Mutations in a minibinder against a bacterial GIY-YIG nuclease

The target is a bacterial GIY-YIG nuclease with this sequence: MGTRCYYVYILASKIGGTLYIGVTNDLIRRVAKHKLQLVESFTKEYGVVKLVYFEQFDDPENAIKREKRLKKWKRDWKIALIEKDNPDWNDPYSEIAGPP

The starting minibinder is: MTEADVLRELRRIAREARNPEELLEAVIRLLRAIQADGRRTGDRRREKRLIRLFMREADPILGRMSRAFARAVARARGEPQ

The two are predicted to dock like this:
């Protein structure tokens, strides 16, 4: 039986910026790819690069359902979700992808 | 800068990076070097070719590192692979 993890995540272009919600089974790779795409597309001003929120799931169906629900939420509700445990919109990528 | 140069550097980065953060930092440095070379030479068509090659080849490297890192974390916690 597989033990793969699934993540629903939110990217932000900046504090208070454009939000992107996604689902993945490889959070570290997906966020790295988004960050590379921003650097590659230097002249594309609306790129999304900060990881500001994520949730872990064991079941992909629950992750997909959560992602779809969050996409329908009002912006203020998404911001409240982010700011509950991340009021400064910090990007934890180095903590989850860097040395222990 | 040539396609062979980009591939050689990606292979070196893949061998030397010890975790996903080091890998990301190193591939970003290479991408910026490609962009700087394009500005210096003015050859935007070659720059675009090199960036496309870079993005295509970096993705599987990131995936292999992420999976290896996840396995190492799982072993440290006693979780199944």
């Amino acid at each position: 039986m597989g033990t793969r993890c699934y993540y629903v995540y939110i990217l932000a272009s900046k504090i208070g910026g454009t939000l992107y919600i996604g689902v993945t089974n490889d959070l570290i790779r997906r966020v790295a790819k988004h960050k590379l795409q921003l650097v590659e597309s230097f002249t594309k001003e609306y790129g999304v690069v900060k990881l500001v929120y994520f949730e872990q799931f064991d079941d992909p169906e629950n992750a997909i359902k959560r992602e779809k629900r969050l996409k329908k939420w009002k912006r203020d509700w998404k911001i409240a979700l982010i700011e509950k445990d991340n009021p400064d919109w910090n990007d934890p990528y180095s903590e989850i992808a860097g040395p222990p | 800068m040539t396609e062979a140069d980009v591939l050689r550097e990606l292979r070196r980065i893949a061998r030397e990076a010890r975790n996903p953060e080091e890998l990301l930092e190193a591939v970003i440095r290479l991408l910026r070097a490609i962009q700087a070379d394009g500005r210096r030479t003015g050859d935007r068509r070659r720059e675009k070719r090199l960036i496309r090659l870079f993005m295509r080849e970096a993705d599987p490297i990131l995936g292999r590192m992420s999976r290896a890192f996840a396995r190492a974390v799982a072993r440290a916690r006693g979780e199944p692979q």

All the structures here are predicted, and every change in binding is a computer model's assessment of those structures, with nothing measured.

Step 1 makes I51F in helix 3 of the starting binder, and the calculation disfavors it. A branched aliphatic side chain becomes a larger, flat aromatic one. Neither version can be placed reliably on the target, so there are no contacts to explain the difference. The starting sequence remains the template, meaning the best design so far, on which each new variant is built and against which it is judged.

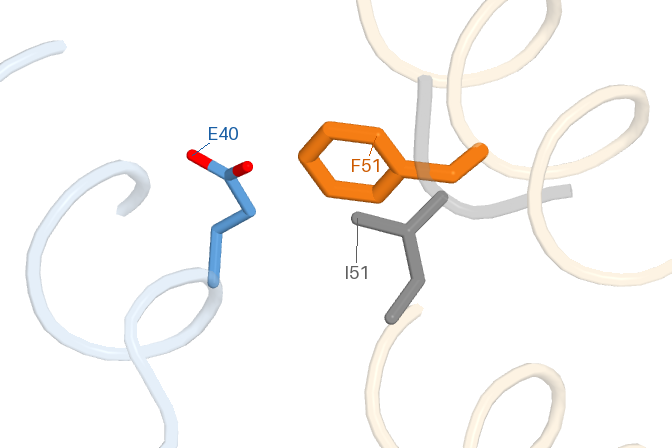
Binder mutation I51F near target E40, with the old side chain in gray, the new one in orange and the target in blue. These views use one predicted model apiece and draw its polar contacts as dashes; the text follows the consensus of the predictions, so the two can differ.

Step 2, L24V/D59E/P80I, is predicted to impair binding. It shortens a hydrophobic side chain in helix 2, lengthens an acidic one in helix 3 and replaces a loop proline near the binder's C terminus. The binding mode is still uncertain, and the loss cannot be assigned to any one of the three mutations.

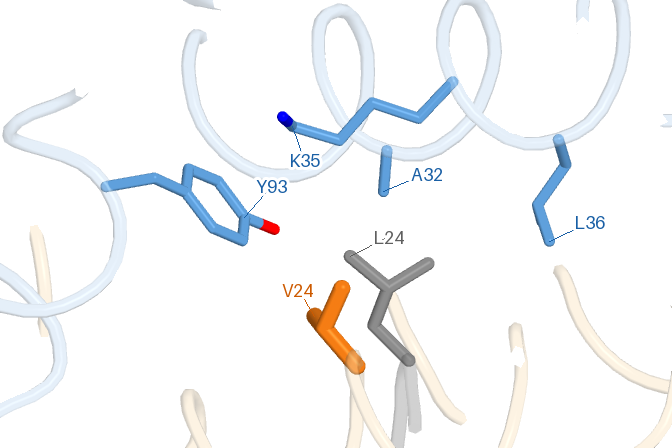
Binder mutation L24V with target residues A32, K35, L36 and Y93.

Step 3 combines E21L/F54H/L62Q and is computed to be unfavorable. Helix 2 exchanges a charge for a leucine, while two hydrophobic residues in helix 3 become more polar. Losing nonpolar surface on helix 3 could be the cost, but without a dependable model of the complex that is only a guess.

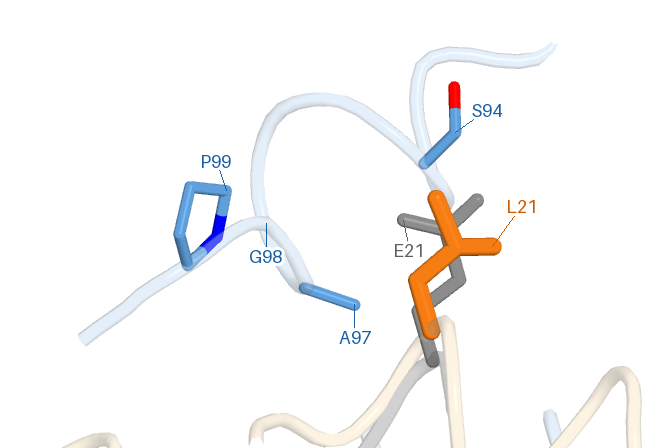
The binder's E21L shown beside target S94, A97, G98 and P99.

Step 4 tries L62W alone in helix 3, and predicted binding is essentially unchanged. This variant does take up a defined position, with the tryptophan lying against target I28, R29 and A32. A broad indole ring can cover small hydrophobic groups and the aliphatic part of an arginine, but these contacts bring no clear computed advantage, and the template keeps L62.

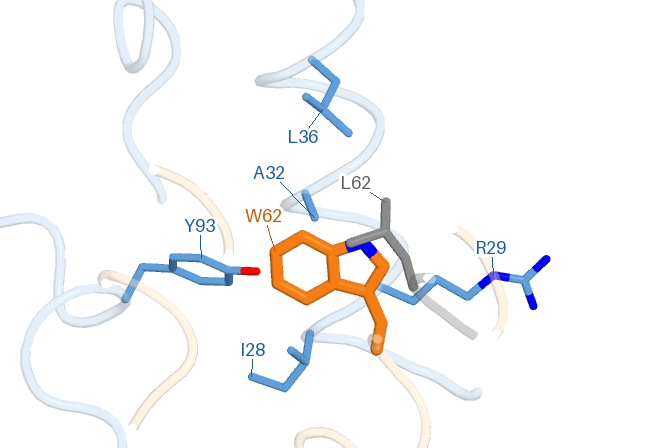
Binder mutation L62W among target residues I28, R29, A32, L36 and Y93.

In step 5, L24I/M55L/S66A is disfavored by the calculation. The mutations are chemically mild: a branch point moves in helix 2, and helix 3 loses a flexible thioether and a hydroxyl. No trustworthy arrangement of the two proteins emerges, so the cause stays open.

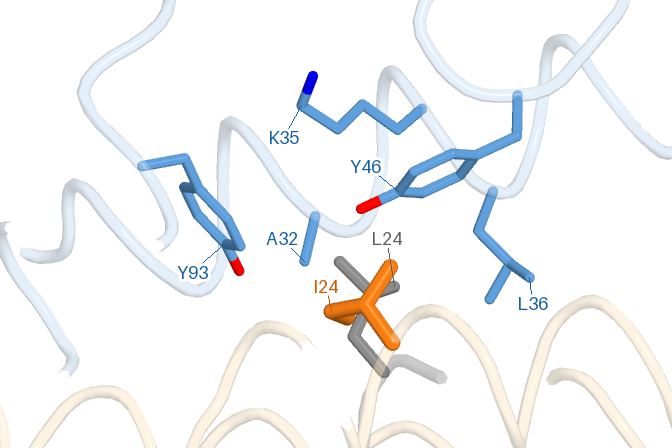
The binder's L24I with target A32, K35, L36, Y46 and Y93.

Step 6 is I51N, which is predicted to weaken binding. Asparagine puts a small polar amide in place of a hydrophobic side chain, and it is a poor helix former. Both a larger and a more polar residue have now fared worse at this helix 3 position in the starting design, with no reliable contacts to say why.

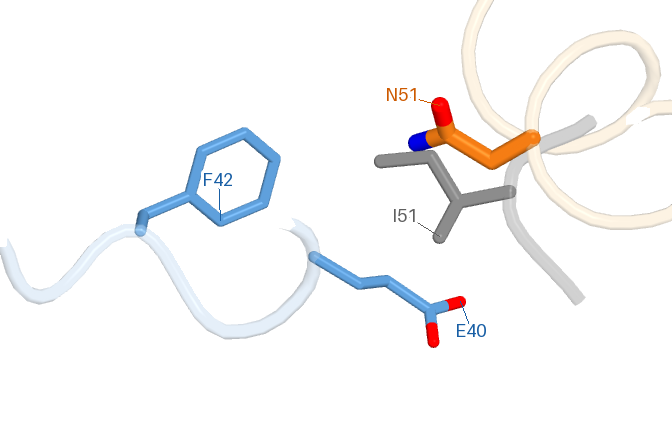
Binder mutation I51N near target E40 and F42.

Step 7, S66H, comes out unfavorable in the calculation. A small hydroxyl side chain in helix 3 gives way to an imidazole ring, which needs considerably more room. The binder's placement is too uncertain to tell whether that bulk meets the target.

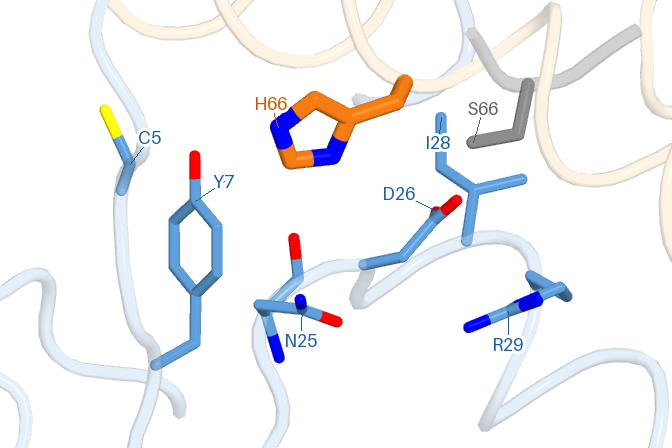
The binder's S66H with nearby target residues including N25, D26, I28 and R29.

Step 8 introduces Q35Y/M55V/L62W and is predicted to impair binding. The tryptophan from step 4 now comes with a tyrosine in helix 2 and a valine in helix 3, and the defined binding mode is absent. Since L62W was neutral alone, the other two mutations, or their combination with it, are the likely cause.

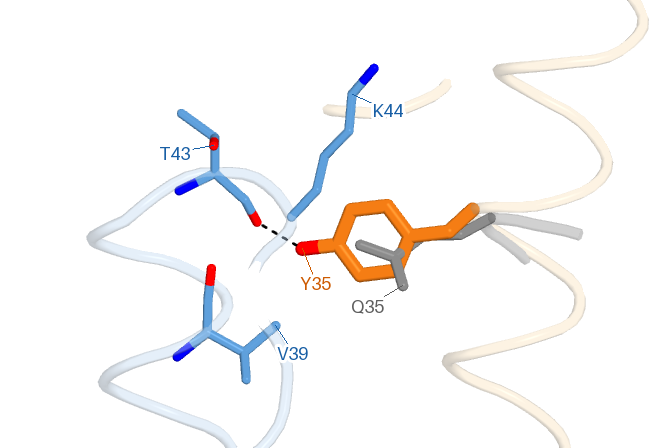
Binder mutation Q35Y near target V39, T43 and K44, with the old binder superimposed on the new pose.

Step 9 makes E21D, and the calculation disfavors it. The negative charge near the start of helix 2 is retained on a side chain one methylene shorter. The predicted complex remains ambiguous and offers no explanation.

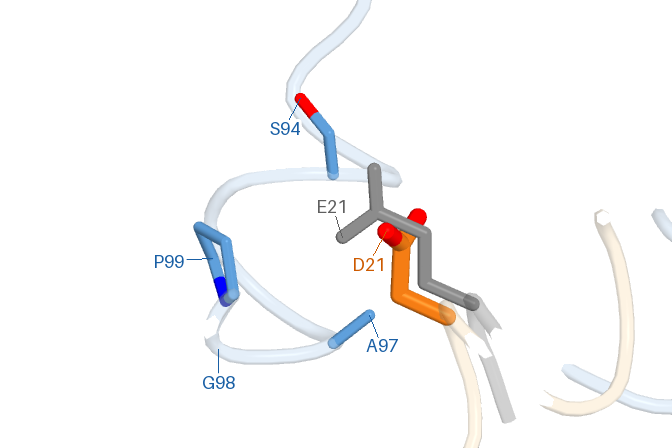
The binder's E21D alongside target S94, A97, G98 and P99.

Step 10, N19I, is computed to be unfavorable. This residue lies in the binder loop leading into helix 2. Asparagine often caps the start of a helix in a way isoleucine cannot, though there is no well-defined complex to show that this matters here.

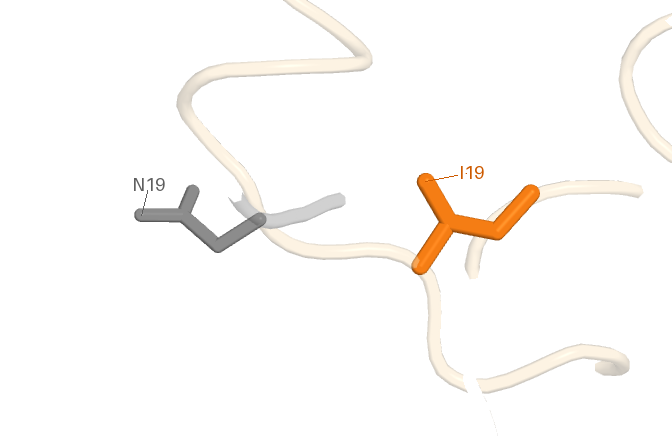
Binder mutation N19I, with the old binder overlaid on the new pose and no target residue close enough to draw.

In step 11, R32E/D59L/L62R is predicted to impair binding. It reverses a charge in helix 2, and in helix 3 it removes an acid and turns a leucine into an arginine. With so much charge rearranged and no credible placement on the target, the effects cannot be separated.

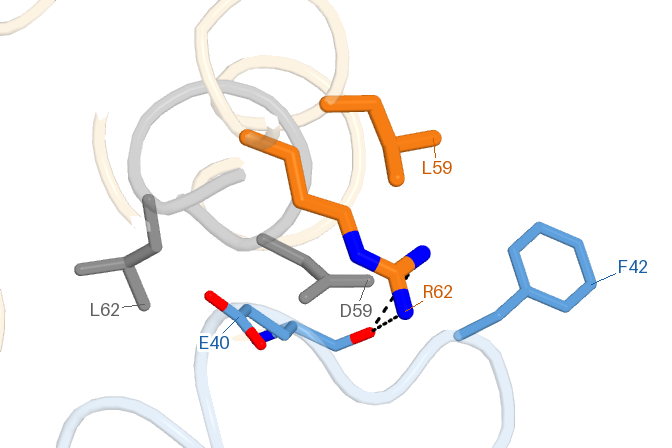
Binder mutations L62R and D59L near target E40 and F42, with the old binder superimposed on the new pose.

Step 12 tests S66V, which the calculation disfavors. Like the alanine and histidine tried at this helix 3 position, valine lacks the serine hydroxyl. That hints at a role for the hydroxyl, although the alanine came with other mutations and none of these variants gives dependable contacts. The template is still the starting sequence.

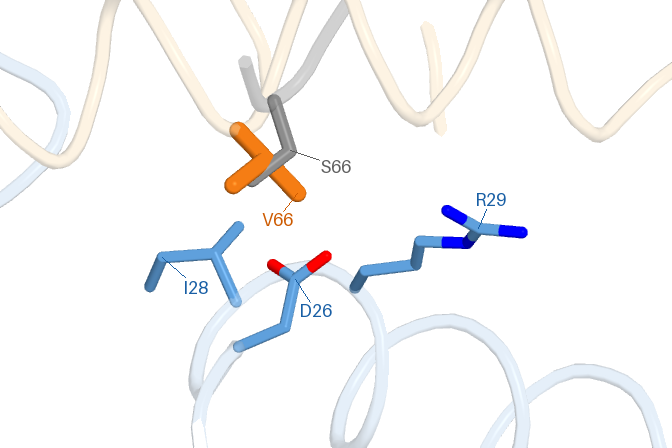
The binder's S66V with target D26, I28 and R29.

Step 13 makes F69H, and it is predicted to improve binding by a large margin. Where the phenylalanine version had no settled position, the histidine in helix 3 forms a hydrogen bond to the backbone of target I96 and rests against A97 and P100. Histidine keeps a flat ring for contact with alanine and proline while adding nitrogens that can hydrogen bond. Backbone groups at the end of a helix often lack partners, so a plausible reading is that H69 satisfies one and anchors the binder at the target's C-terminal end. F69H is carried forward as the new template.

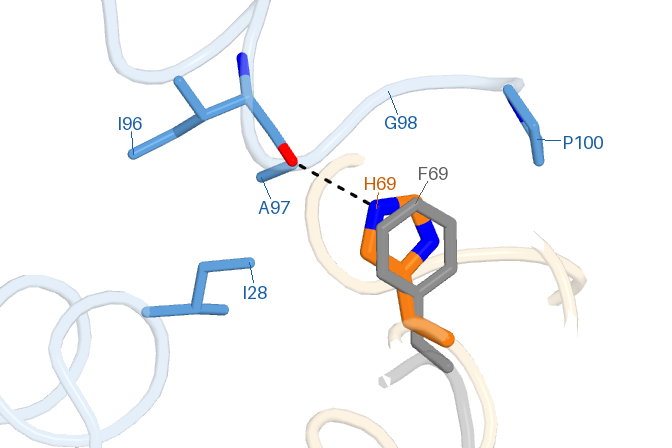
Binder mutation F69H with target I28, I96, A97, G98 and P100.

Step 14, P20A, is computed to be unfavorable. The proline at the start of binder helix 2 touches target I28 and A97. Alanine stays against A97 and adds a backbone-to-backbone hydrogen bond with it, but no longer reaches I28. Meanwhile binder H69 gains a hydrogen bond to the backbone of target G98 and loses its contact with P100. The added hydrogen bonds apparently do not repay the lost nonpolar contacts, and proline's rigidity may also count. The template keeps P20.

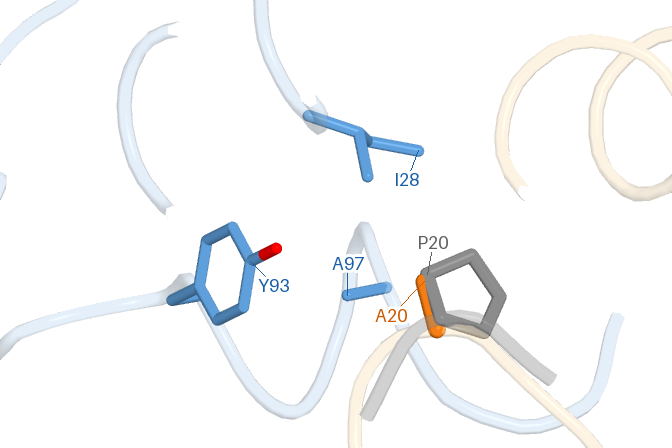
The binder's P20A beside target I28, Y93 and A97.

Step 15 combines N19Y/E21L/V27L and is favored by the calculation. In the binder loop, N19 touched only target G98, whereas Y19 extends across G98 and P99. In helix 2, L21 gives up the glutamate's hydrogen bond to target S94 but adds contact with Y93, still touching S94 and A97 and keeping the backbone hydrogen bond with A97. Binder L27 meets target L36 just as the valine did, and binder A72 now reaches target P100.

Aromatic rings sit well on glycine and proline, which makes the tyrosine an attractive explanation, but the gain belongs to the three mutations together. All three join F69H in the template.

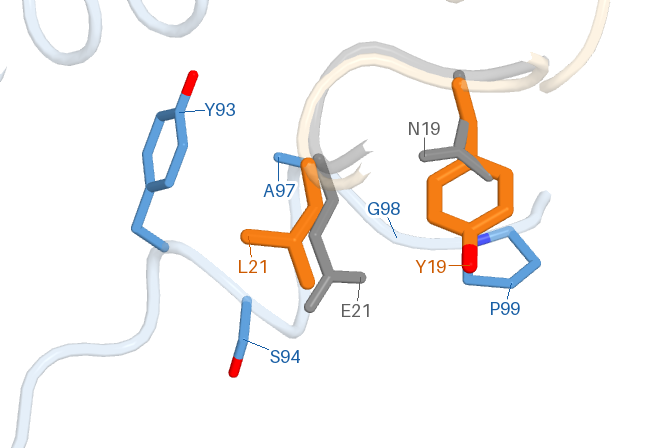
Binder mutations E21L and N19Y with target Y93, S94, A97, G98 and P99.

Step 16 is L21Q, and the calculation is indifferent to it. Glutamine loses the contact with target Y93 while retaining those with S94 and A97, including the backbone hydrogen bond to A97. This suggests that reaching Y93 is worth little and that the position can accept an uncharged polar side chain. The template retains L21.

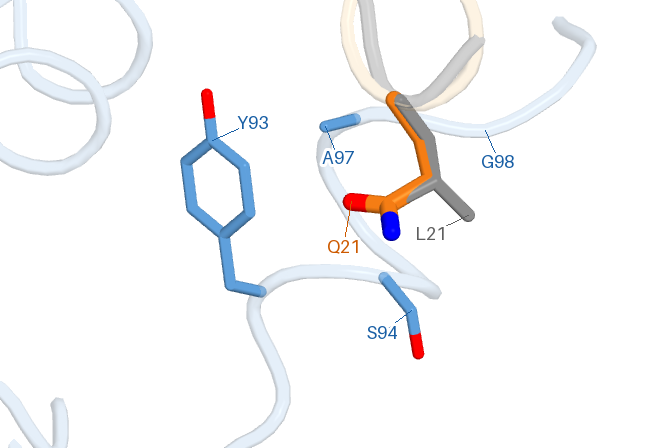
The binder's L21Q near target Y93, S94, A97 and G98.

Step 17, Y19R, is predicted to impair binding severely. Arginine still touches target P99 but loses G98, and the effect spreads to binder helix 3, where both H69 and A72 part from target P100. A flexible, charged side chain seems a poor substitute for a ring on this glycine and proline tail. The wider losses suggest that Y19 helps hold the tail where helix 3 can meet it. The tyrosine stays.

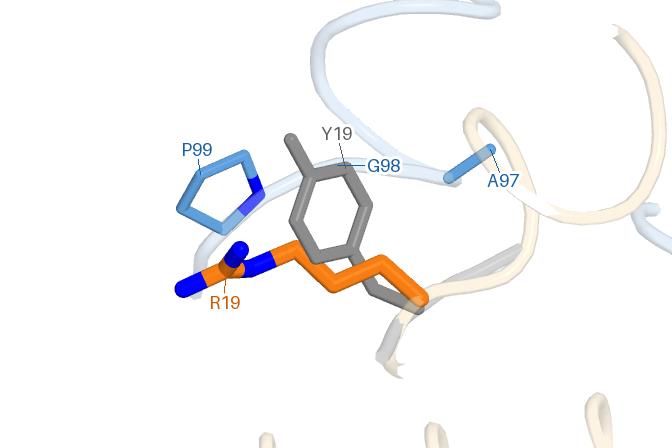
Binder mutation Y19R with target A97, G98 and P99.

Step 18 makes I51F on the current template, and it is computed to be favorable. Both isoleucine and phenylalanine lie against target E40, so no new partner accounts for the gain, though the ring may cover more of the glutamate's aliphatic stem. The same mutation was disfavored in step 1, when the binder had no defined position. Its value evidently depends on the rest of the sequence, perhaps because it helps only once the interface is established. F51 enters the template.

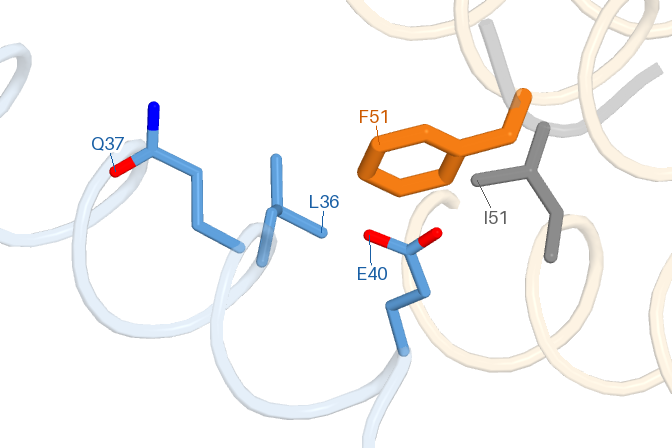
The binder's I51F with target L36, Q37 and E40.

Step 19 applies L21Q to the template containing F51, and predicted binding stays about level. As in step 16, the contact with target Y93 disappears, while the contacts with S94 and A97 and the backbone hydrogen bond persist. The repeat supports the view that the leucine's extra reach is dispensable. The template is unchanged.

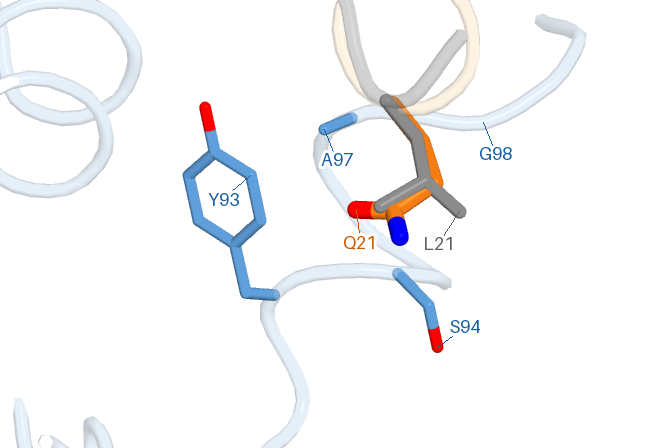
Binder mutation L21Q alongside target Y93, S94, A97 and G98.

The best design overall is the one from step 18, carrying N19Y/E21L/V27L/I51F/F69H. It is predicted to bind far better than the starting design, and its interface is modelled with confidence.

Its sequence is: MTEADVLRELRRIAREARYPLELLEALIRLLRAIQADGRRTGDRRREKRLFRLFMREADPILGRMSRAHARAVARARGEPQ

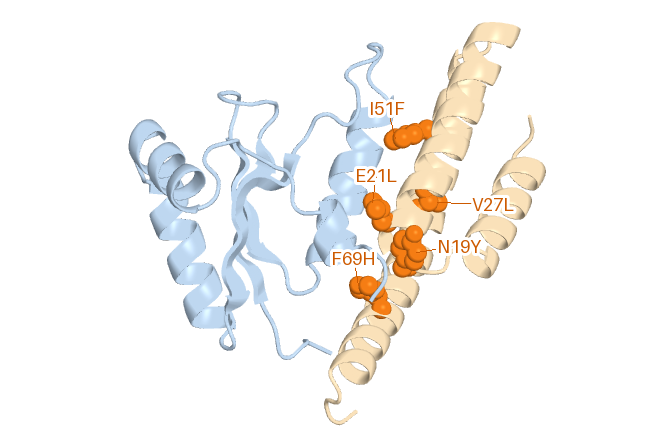
The whole final complex, with the target in pale blue, the binder in pale orange and the side chains that differ from the start as orange spheres.

The predictions favor, above all, a binder that holds the target's C-terminal stretch from I96 to P100. Binder position 69 does best with a ring that can also hydrogen bond to the target backbone, and histidine there is the largest gain traced to a single mutation. Tyrosine suits binder position 19, lying over target G98 and P99, while binder A72 and V73 add nonpolar contact with P100. Proline is preferred to alanine at binder position 20, where it spans target I28 and A97. Binder position 21 hydrogen bonds to A97 through its backbone and takes leucine or glutamine about equally well.

The modelled interface also covers the target's helical surface from I28 to E40, largely with hydrophobic side chains. Binder L24, L27, L31, F54 and M55 surround target L36, binder L62 meets target R29 and A32, and phenylalanine is favored at binder position 51, against target E40, once the rest is in place. Polar contacts complete the site: binder D59 forms salt bridges with target R29 and K33, binder S66 hydrogen bonds to target D26, and binder Q35 to the backbone of target V39. Apart from positions 51, 62 and 66, these were changed only in combination or not at all, so their individual importance is less certain.

The calculation argues against arginine at binder position 19, alanine at 20 and phenylalanine at 69. It also disfavors histidine or valine in place of binder S66, though those results come from a template with no settled binding mode and may not transfer. On the whole, the predictions favor keeping ring contacts and backbone hydrogen bonds at the target's tail, together with hydrophobic cover around target L36.